Reviewing a minibinder against a Bacillales helix-turn-helix protein

The starting design is a 91-residue minibinder that lays two helices against its target, a helix-turn-helix conjugative transposon-like domain-containing protein from Bacillales.

Target sequence: MSKELVALVEKSKYDDTALLDVIQFFEPKLKNCLYQTHPIYREDLRQDLTIILIKTIKKYDVHSVPGFWEMKNRFSNP

Starting design: MSEKKINELMREILDYMELALDYAIDKYAGSDKAAEVIIELYEWILDFVESVSKKDKESIKKAVDALRKFLPEDEAEEMEEKVDELLKLLN

Folding the sequences together gives this model.
């Protein structure tokens, strides 16, 4: 596990440019896993895998920012 | 063609893997290990995609097993049904 990548994911809580750095960190692995994918499906699959990554980091950021959860719970309380 | 069906089943399984990621984030919320866990699971998702393109049945099952741990049993069974259909097409 790359400690640099873990640090970037944790930094993304406070720094939107860190999300871009996480995406770029995974670009070589995305290219490698898609190299053998049939050309017809390759671009759509690349987009979906990238979207999954973005959604995952965004959900991680929301769960990890204390003030956001406190605010959300306040508005969502019955 | 079987390639279209393989892609369709792979995409259905990916939907379950994304759901497994969502459950893992909830489970590890506030933990020191949360970032490590989601990175590891995303790497398994990429391994799954690569394994399908290589038609590597053992690697497919290994990646699926890593993600199914985070699914409720009903959803894990649903994903396994799709995995079984996928593996039949790779013969």
């Amino acid at each position: 596990m790359s400690k640099e990548l873990v640090a970037l994911v944790e930094k993304s809580k406070y720094d939107d440019t860190a999300l871009l750095d996480v995406i770029q960190f995974f670009e070589p692995k995305l290219k490698n896993c898609l190299y053998q994918t049939h050309p017809i499906y390759r671009e759509d699959l690349r987009q979906d895998l990238t979207i999954i990554l973005i959604k995952t980091i965004k959900k991680y950021d929301v769960h990890s920012v204390p003030g956001f959860w406190e605010m959300k719970n306040r508005f969502s309380n019955p | 063609m079987s390639e279209k069906k393989i892609n369709e089943l792979m995409r259905e399984i990916l939907d379950y893997m994304e759901l497994a990621l969502d459950y893992a984030i909830d489970k590890y919320a506030g933990s020191d290990k949360a970032a490590e866990v989601i990175i590891e699971l995303y790497e398994w998702i990429l391994d799954f995609v690569e394994s399908v393109s290589k038609k590597d049945k053992e690697s497919i099952k290994k990646a699926v097993d890593a993600l199914r741990k985070f699914l409720p049993e009903d959803e894990a069974e649903e994903m396994e049904e799709k995995v079984d259909e996928l593996l039949k097409l790779l013969n």

The binder's first helix runs from target Y41 to H63, forming salt bridges with target D48, K55 and K59. Its second helix covers a more hydrophobic surface, with I39 on target L5, V6 and V9, Y42 on target F26, I52 and L53, and L46 on target F26 and L49. All structures and binding outcomes here are computational predictions, not measurements. Each candidate mutates the baseline, the best binder so far.

Candidate 1, I to Q at position 25 and A to F at position 35, is computed to be negative for binding against the starting baseline. Q25 hydrogen-bonds to the backbone of target T56 but gives up target H63, while F35 reaches only the partners alanine already had. Either mutation could be responsible.

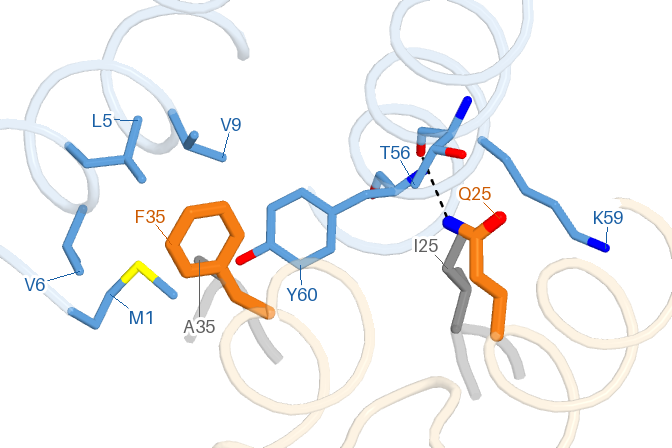
I to Q at position 25 and A to F at position 35, with old side chains gray, new ones orange and target residues, including V9, T56 and Y60, blue. In every panel, a dashed line is a polar contact in that particular model; the text goes by what most predictions agree on, which may be fewer bonds.

Candidate 2, I to K at position 25 and Y to M at position 42, has severely impaired predicted binding. K25 also lets go of target H63. M42 stays on target F26 and L53, but loses target I52 and tyrosine's hydrogen bond to the backbone of target L49.

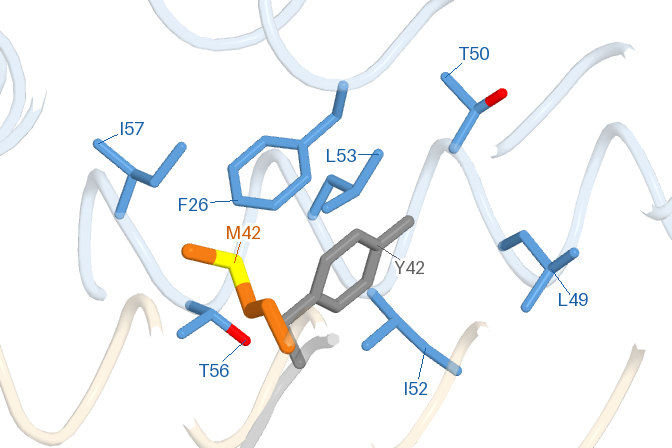
Y to M at position 42, beside target F26, I52 and L53.

Candidate 3 combines I to V at position 39, Y to S at position 42 and E to D at position 50, and loses heavily on predicted affinity. S42 retains only target F26, V39 drops target M1, and D50 still meets target C33. The smaller side chains probably leave the hydrophobic surface underfilled.

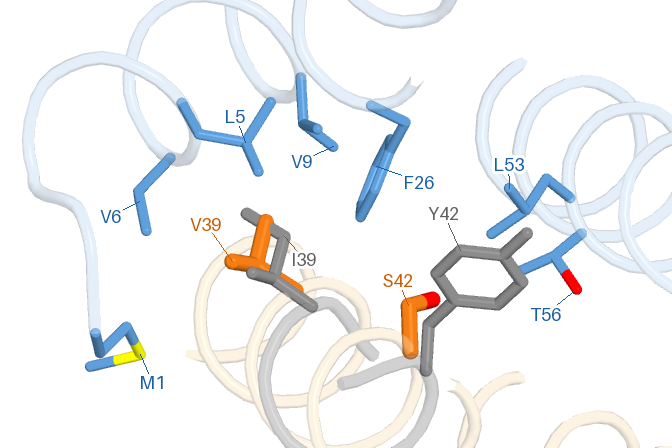
I to V at position 39 and Y to S at position 42, near target M1, V6 and F26.

In candidate 4, E to Y at position 3, I to T at position 38 and E to V at position 50 yield a binder expected to grip far less firmly. Y3 picks up target H38 and V50 keeps target C33, but T38 largely withdraws from target T56 and Y60. Losing that nonpolar packing may contribute.

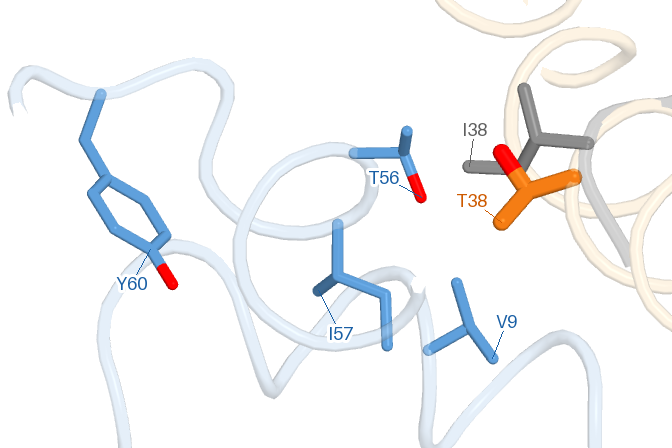
I to T at position 38, with target T56, I57 and Y60.

With Y to W at position 42 and E to I at position 50, candidate 5 is modelled to recognize the target much more poorly than the baseline. W42 keeps tyrosine's packing partners without its hydrogen bond, and I50 adds target Q36. The contacts hardly explain so large a drop, though the bigger ring may fit awkwardly.

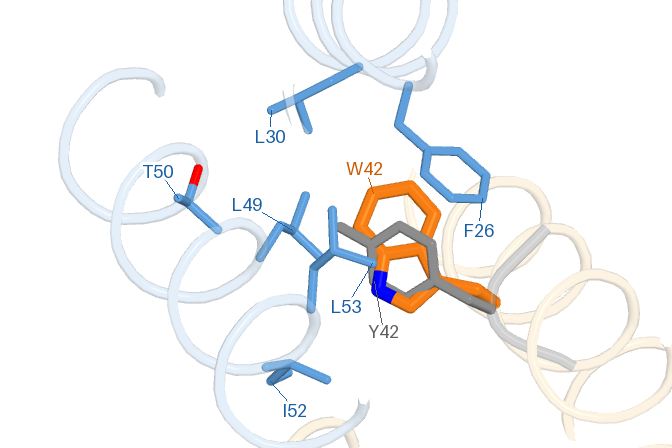
Y to W at position 42, among target F26, L49, I52 and L53.

For candidate 6, L to Y at position 14 and L to P at position 21, the prediction is greatly weakened binding. Y14 settles on target L45, D48 and I52, while binder M10 and R11 come off target L45. P21 still touches target T56, but proline lacks a backbone NH and may disturb the first helix.

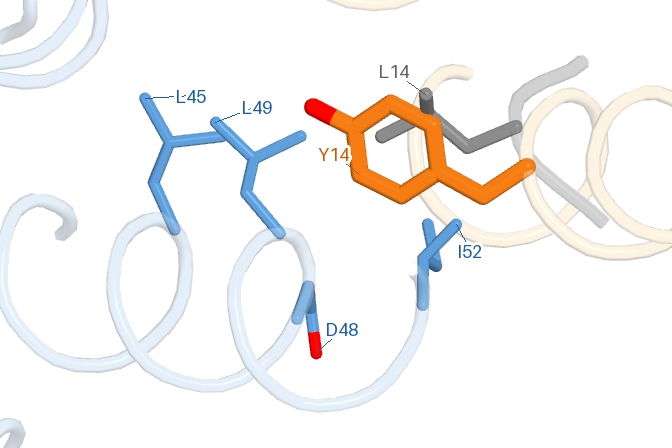
L to Y at position 14, facing target L45, D48 and I52.

Candidate 7, N to H at position 7 and R to K at position 11, is computed to be positive for binding. Where asparagine met only target Y41, H7 also lies against target D44 and L45 and hydrogen-bonds to that aspartate. K11 gives up arginine's packing but pairs with target D44 as well as D48. Fuller engagement of this acidic patch plausibly explains the gain, and both mutations enter the baseline.

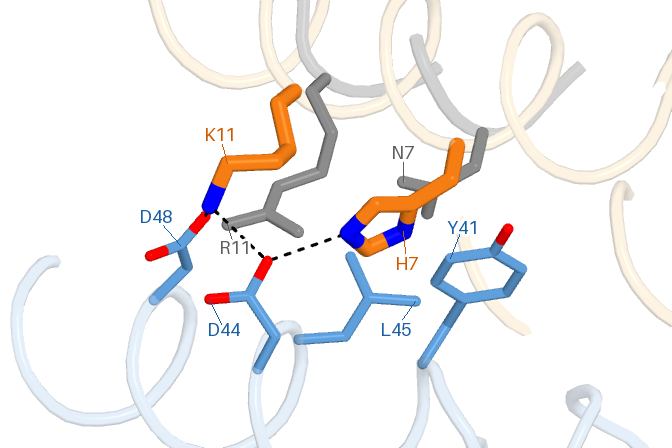
N to H at position 7 and R to K at position 11, with target Y41, D44, L45 and D48.

Candidate 8, M to Q at position 10, A to G at position 34 and E to D at position 50, has improved predicted binding. Q10 and D50 keep their respective partners, target L45 and C33. G34 nearly leaves target Y60, but binder I25 now packs there and binder A35 hydrogen-bonds to its backbone. Removing a methyl group may let this region seat differently, although no mutation is tested alone. All three carry forward.

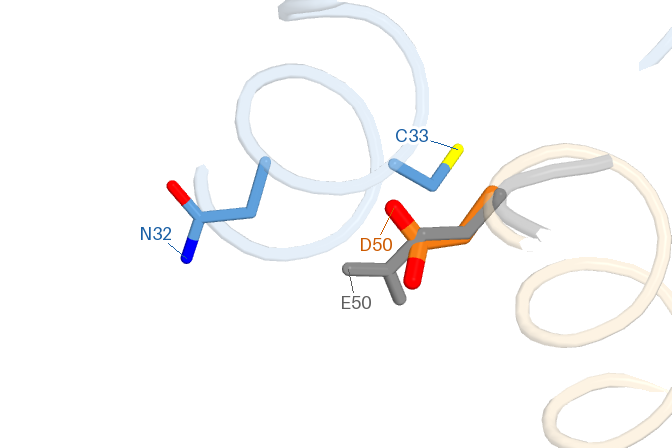
E to D at position 50, next to target N32 and C33.

Candidate 9 combines E to H at position 3, A to I at position 35 and E to Q at position 36, and roughly ties the new baseline on predicted affinity. H3 stays on target H38, and I35 gains target V6 as Q36 loses it. The trade appears even, and the baseline stands.

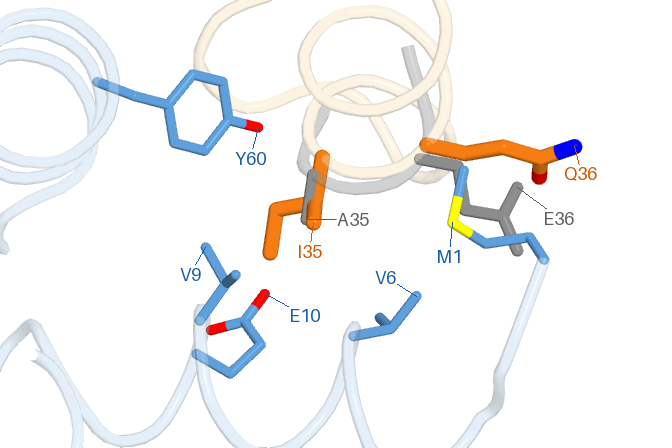
A to I at position 35 and E to Q at position 36, near target M1, V6 and Y60.

In candidate 10, I to V at positions 25 and 39 and E to D at position 43 yield a binder expected to hold less firmly. Each side chain is a carbon shorter, and each sheds packing: V25 with target T56 and H63, V39 with target V9, and D43 with target F26. The salt bridge to target K29 survives, so reduced surface coverage is a likely cost.

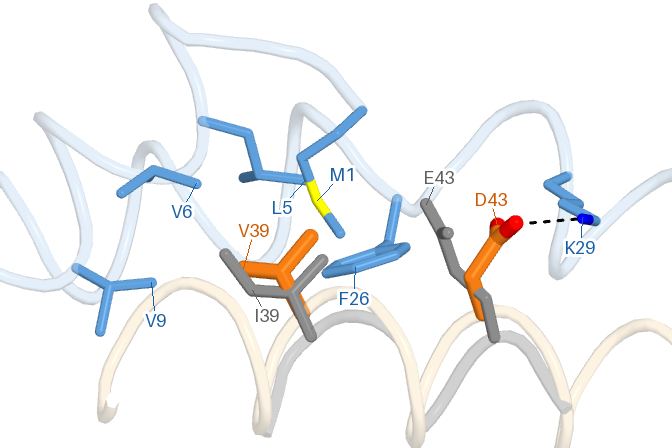
I to V at position 39 and E to D at position 43, with target V9, F26 and K29.

With E to S at position 18 and S to G at position 53, candidate 11 has modelled recognition about equal to the baseline's and is not kept. S18 forfeits the salt bridge to target K55, and G53 only grazes target Q36 and T37. Renewed polar contacts from binder D22 and D26 to target K59 may compensate.

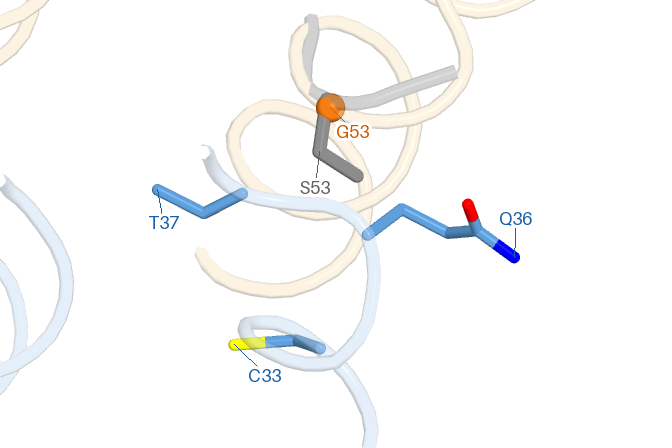
S to G at position 53, beside target Q36 and T37.

For candidate 12, I to V at position 38, Y to R at position 42 and V to A at position 49, the prediction is much weaker binding. V38 keeps target Y60, while A49 loses target C33. R42 reaches target D61 for a salt bridge but abandons target I52 and the L49 backbone. A charged group probably suits these nonpolar surroundings poorly.

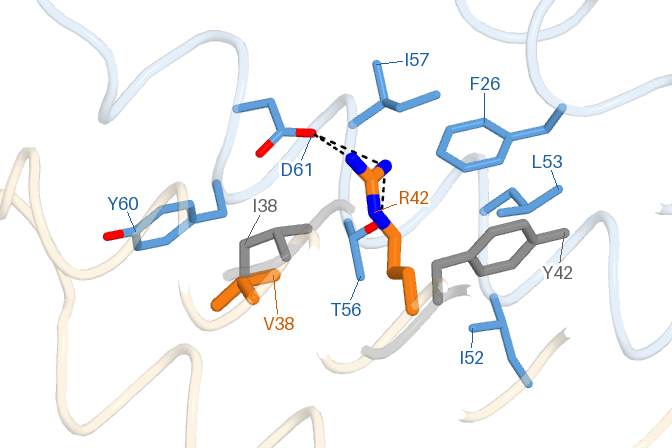
I to V at position 38 and Y to R at position 42, with target F26, Y60 and D61.

Candidate 13, H to S at position 7, A to M at position 35 and Y to Q at position 42, is computed to be strongly negative for binding. S7 loses target D44 and L45, M35 loses target E10, and Q42 keeps only target F26 and L53. Both helices shed contacts, so the cost may be shared.

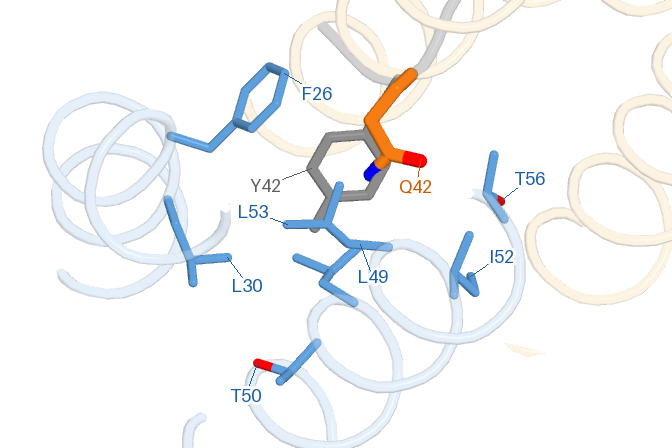
Y to Q at position 42, among target F26, I52 and L53.

Candidate 14, E to S at position 18 and I to V at position 60, leaves predicted binding essentially unchanged and is not adopted. Binder position 60, in the third helix, has no stable target contact either way. S18 again keeps target I52 without the bridge to target K55, suggesting that this charge pair is dispensable.

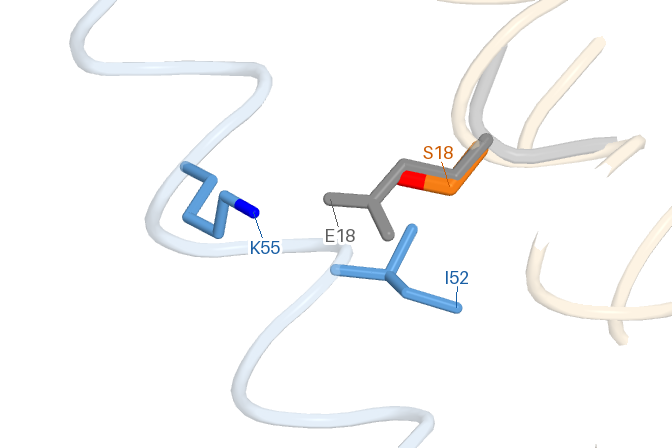
E to S at position 18, facing target I52 and K55.

Candidate 15 combines E to A at position 3, H to Y at position 7 and Y to K at position 42, and falls far behind on predicted affinity. A3 still touches target H38. Y7 preserves histidine's packing, but target D44 loses both that residue's hydrogen bond and its bridge to binder K11. K42 hydrogen-bonds to target T56 while leaving target I52 and L49, again putting a charge where a ring sat.

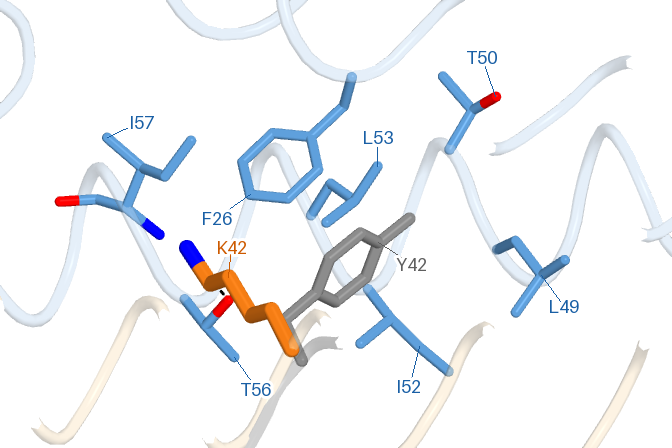
Y to K at position 42, near target F26, L53 and T56.

In candidate 16, E to R at position 3, D to W at position 26 and Y to F at position 42 yield a binder expected to grip about as firmly as the baseline, which stays. F42 keeps target F26, I52 and L53 without the hydrogen bond, suggesting that the ring matters more than the hydroxyl. However, new contacts from R3 to target Y41 and from W26 to target H63 and K72 could mask a cost.

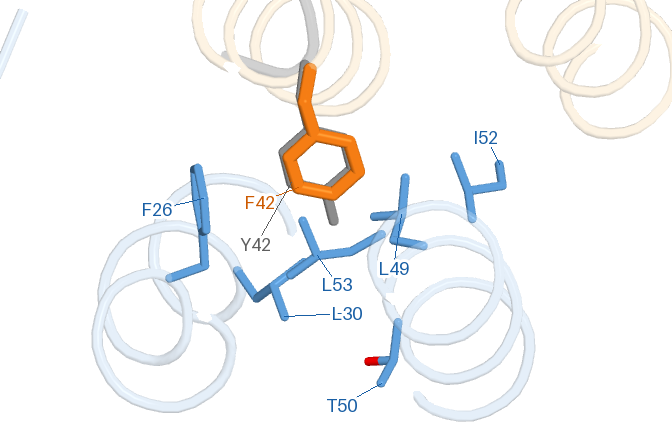
Y to F at position 42, with target F26, L49, I52 and L53.

With D to E at position 26 and K to R at position 54, candidate 17 is modelled to recognize the target about as well as the baseline and is set aside. Both mutations conserve charge at the interface's edge, where E26 only brushes target H63 and R54 rests on target Q36 as lysine did.

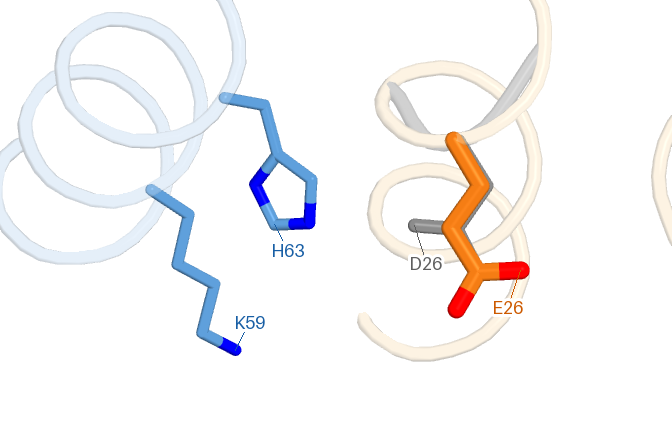
D to E at position 26, beside target K59 and H63.

The best design is candidate 8, carrying H7, Q10, K11, G34 and D50. It is predicted to bind better than the start, and its interface is modelled with confidence.

Final design: MSEKKIHELQKEILDYMELALDYAIDKYAGSDKGAEVIIELYEWILDFVDSVSKKDKESIKKAVDALRKFLPEDEAEEMEEKVDELLKLLN

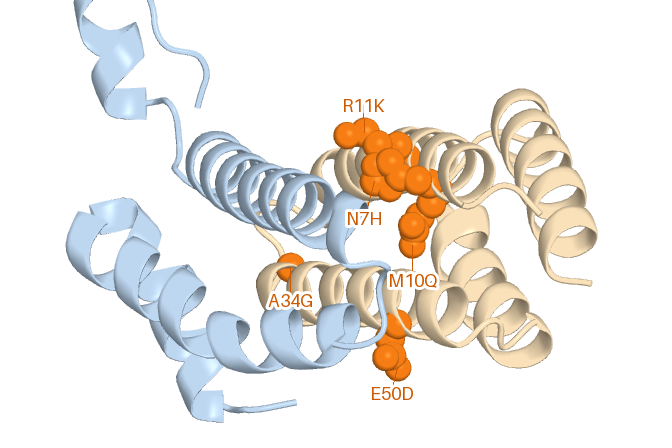
The final complex, with the target pale blue, the binder pale orange and side chains that differ from the start as orange spheres.

The predictions favor a six-membered aromatic ring at binder position 42, against target F26, I52 and L53. Tyrosine serves and phenylalanine appears tolerated, whereas every other replacement tried, always alongside other mutations, comes with a large loss. They also favor isoleucine at positions 25, 38 and 39, covering target T56, Y60 and the N-terminal helix. Binder L46 extends this hydrophobic face but is untested.

At target D44 and D48, the preferred pairing is a hydrogen-bonding histidine at position 7 with a positive lysine at position 11. Binder Q10, G34 and D50 are favored as a set, while positions 3, 18, 26, 53 and 54 look more permissive. The predictions argue against shortening those isoleucines or making them polar, placing charge or extra bulk at position 42, and putting proline inside the first helix.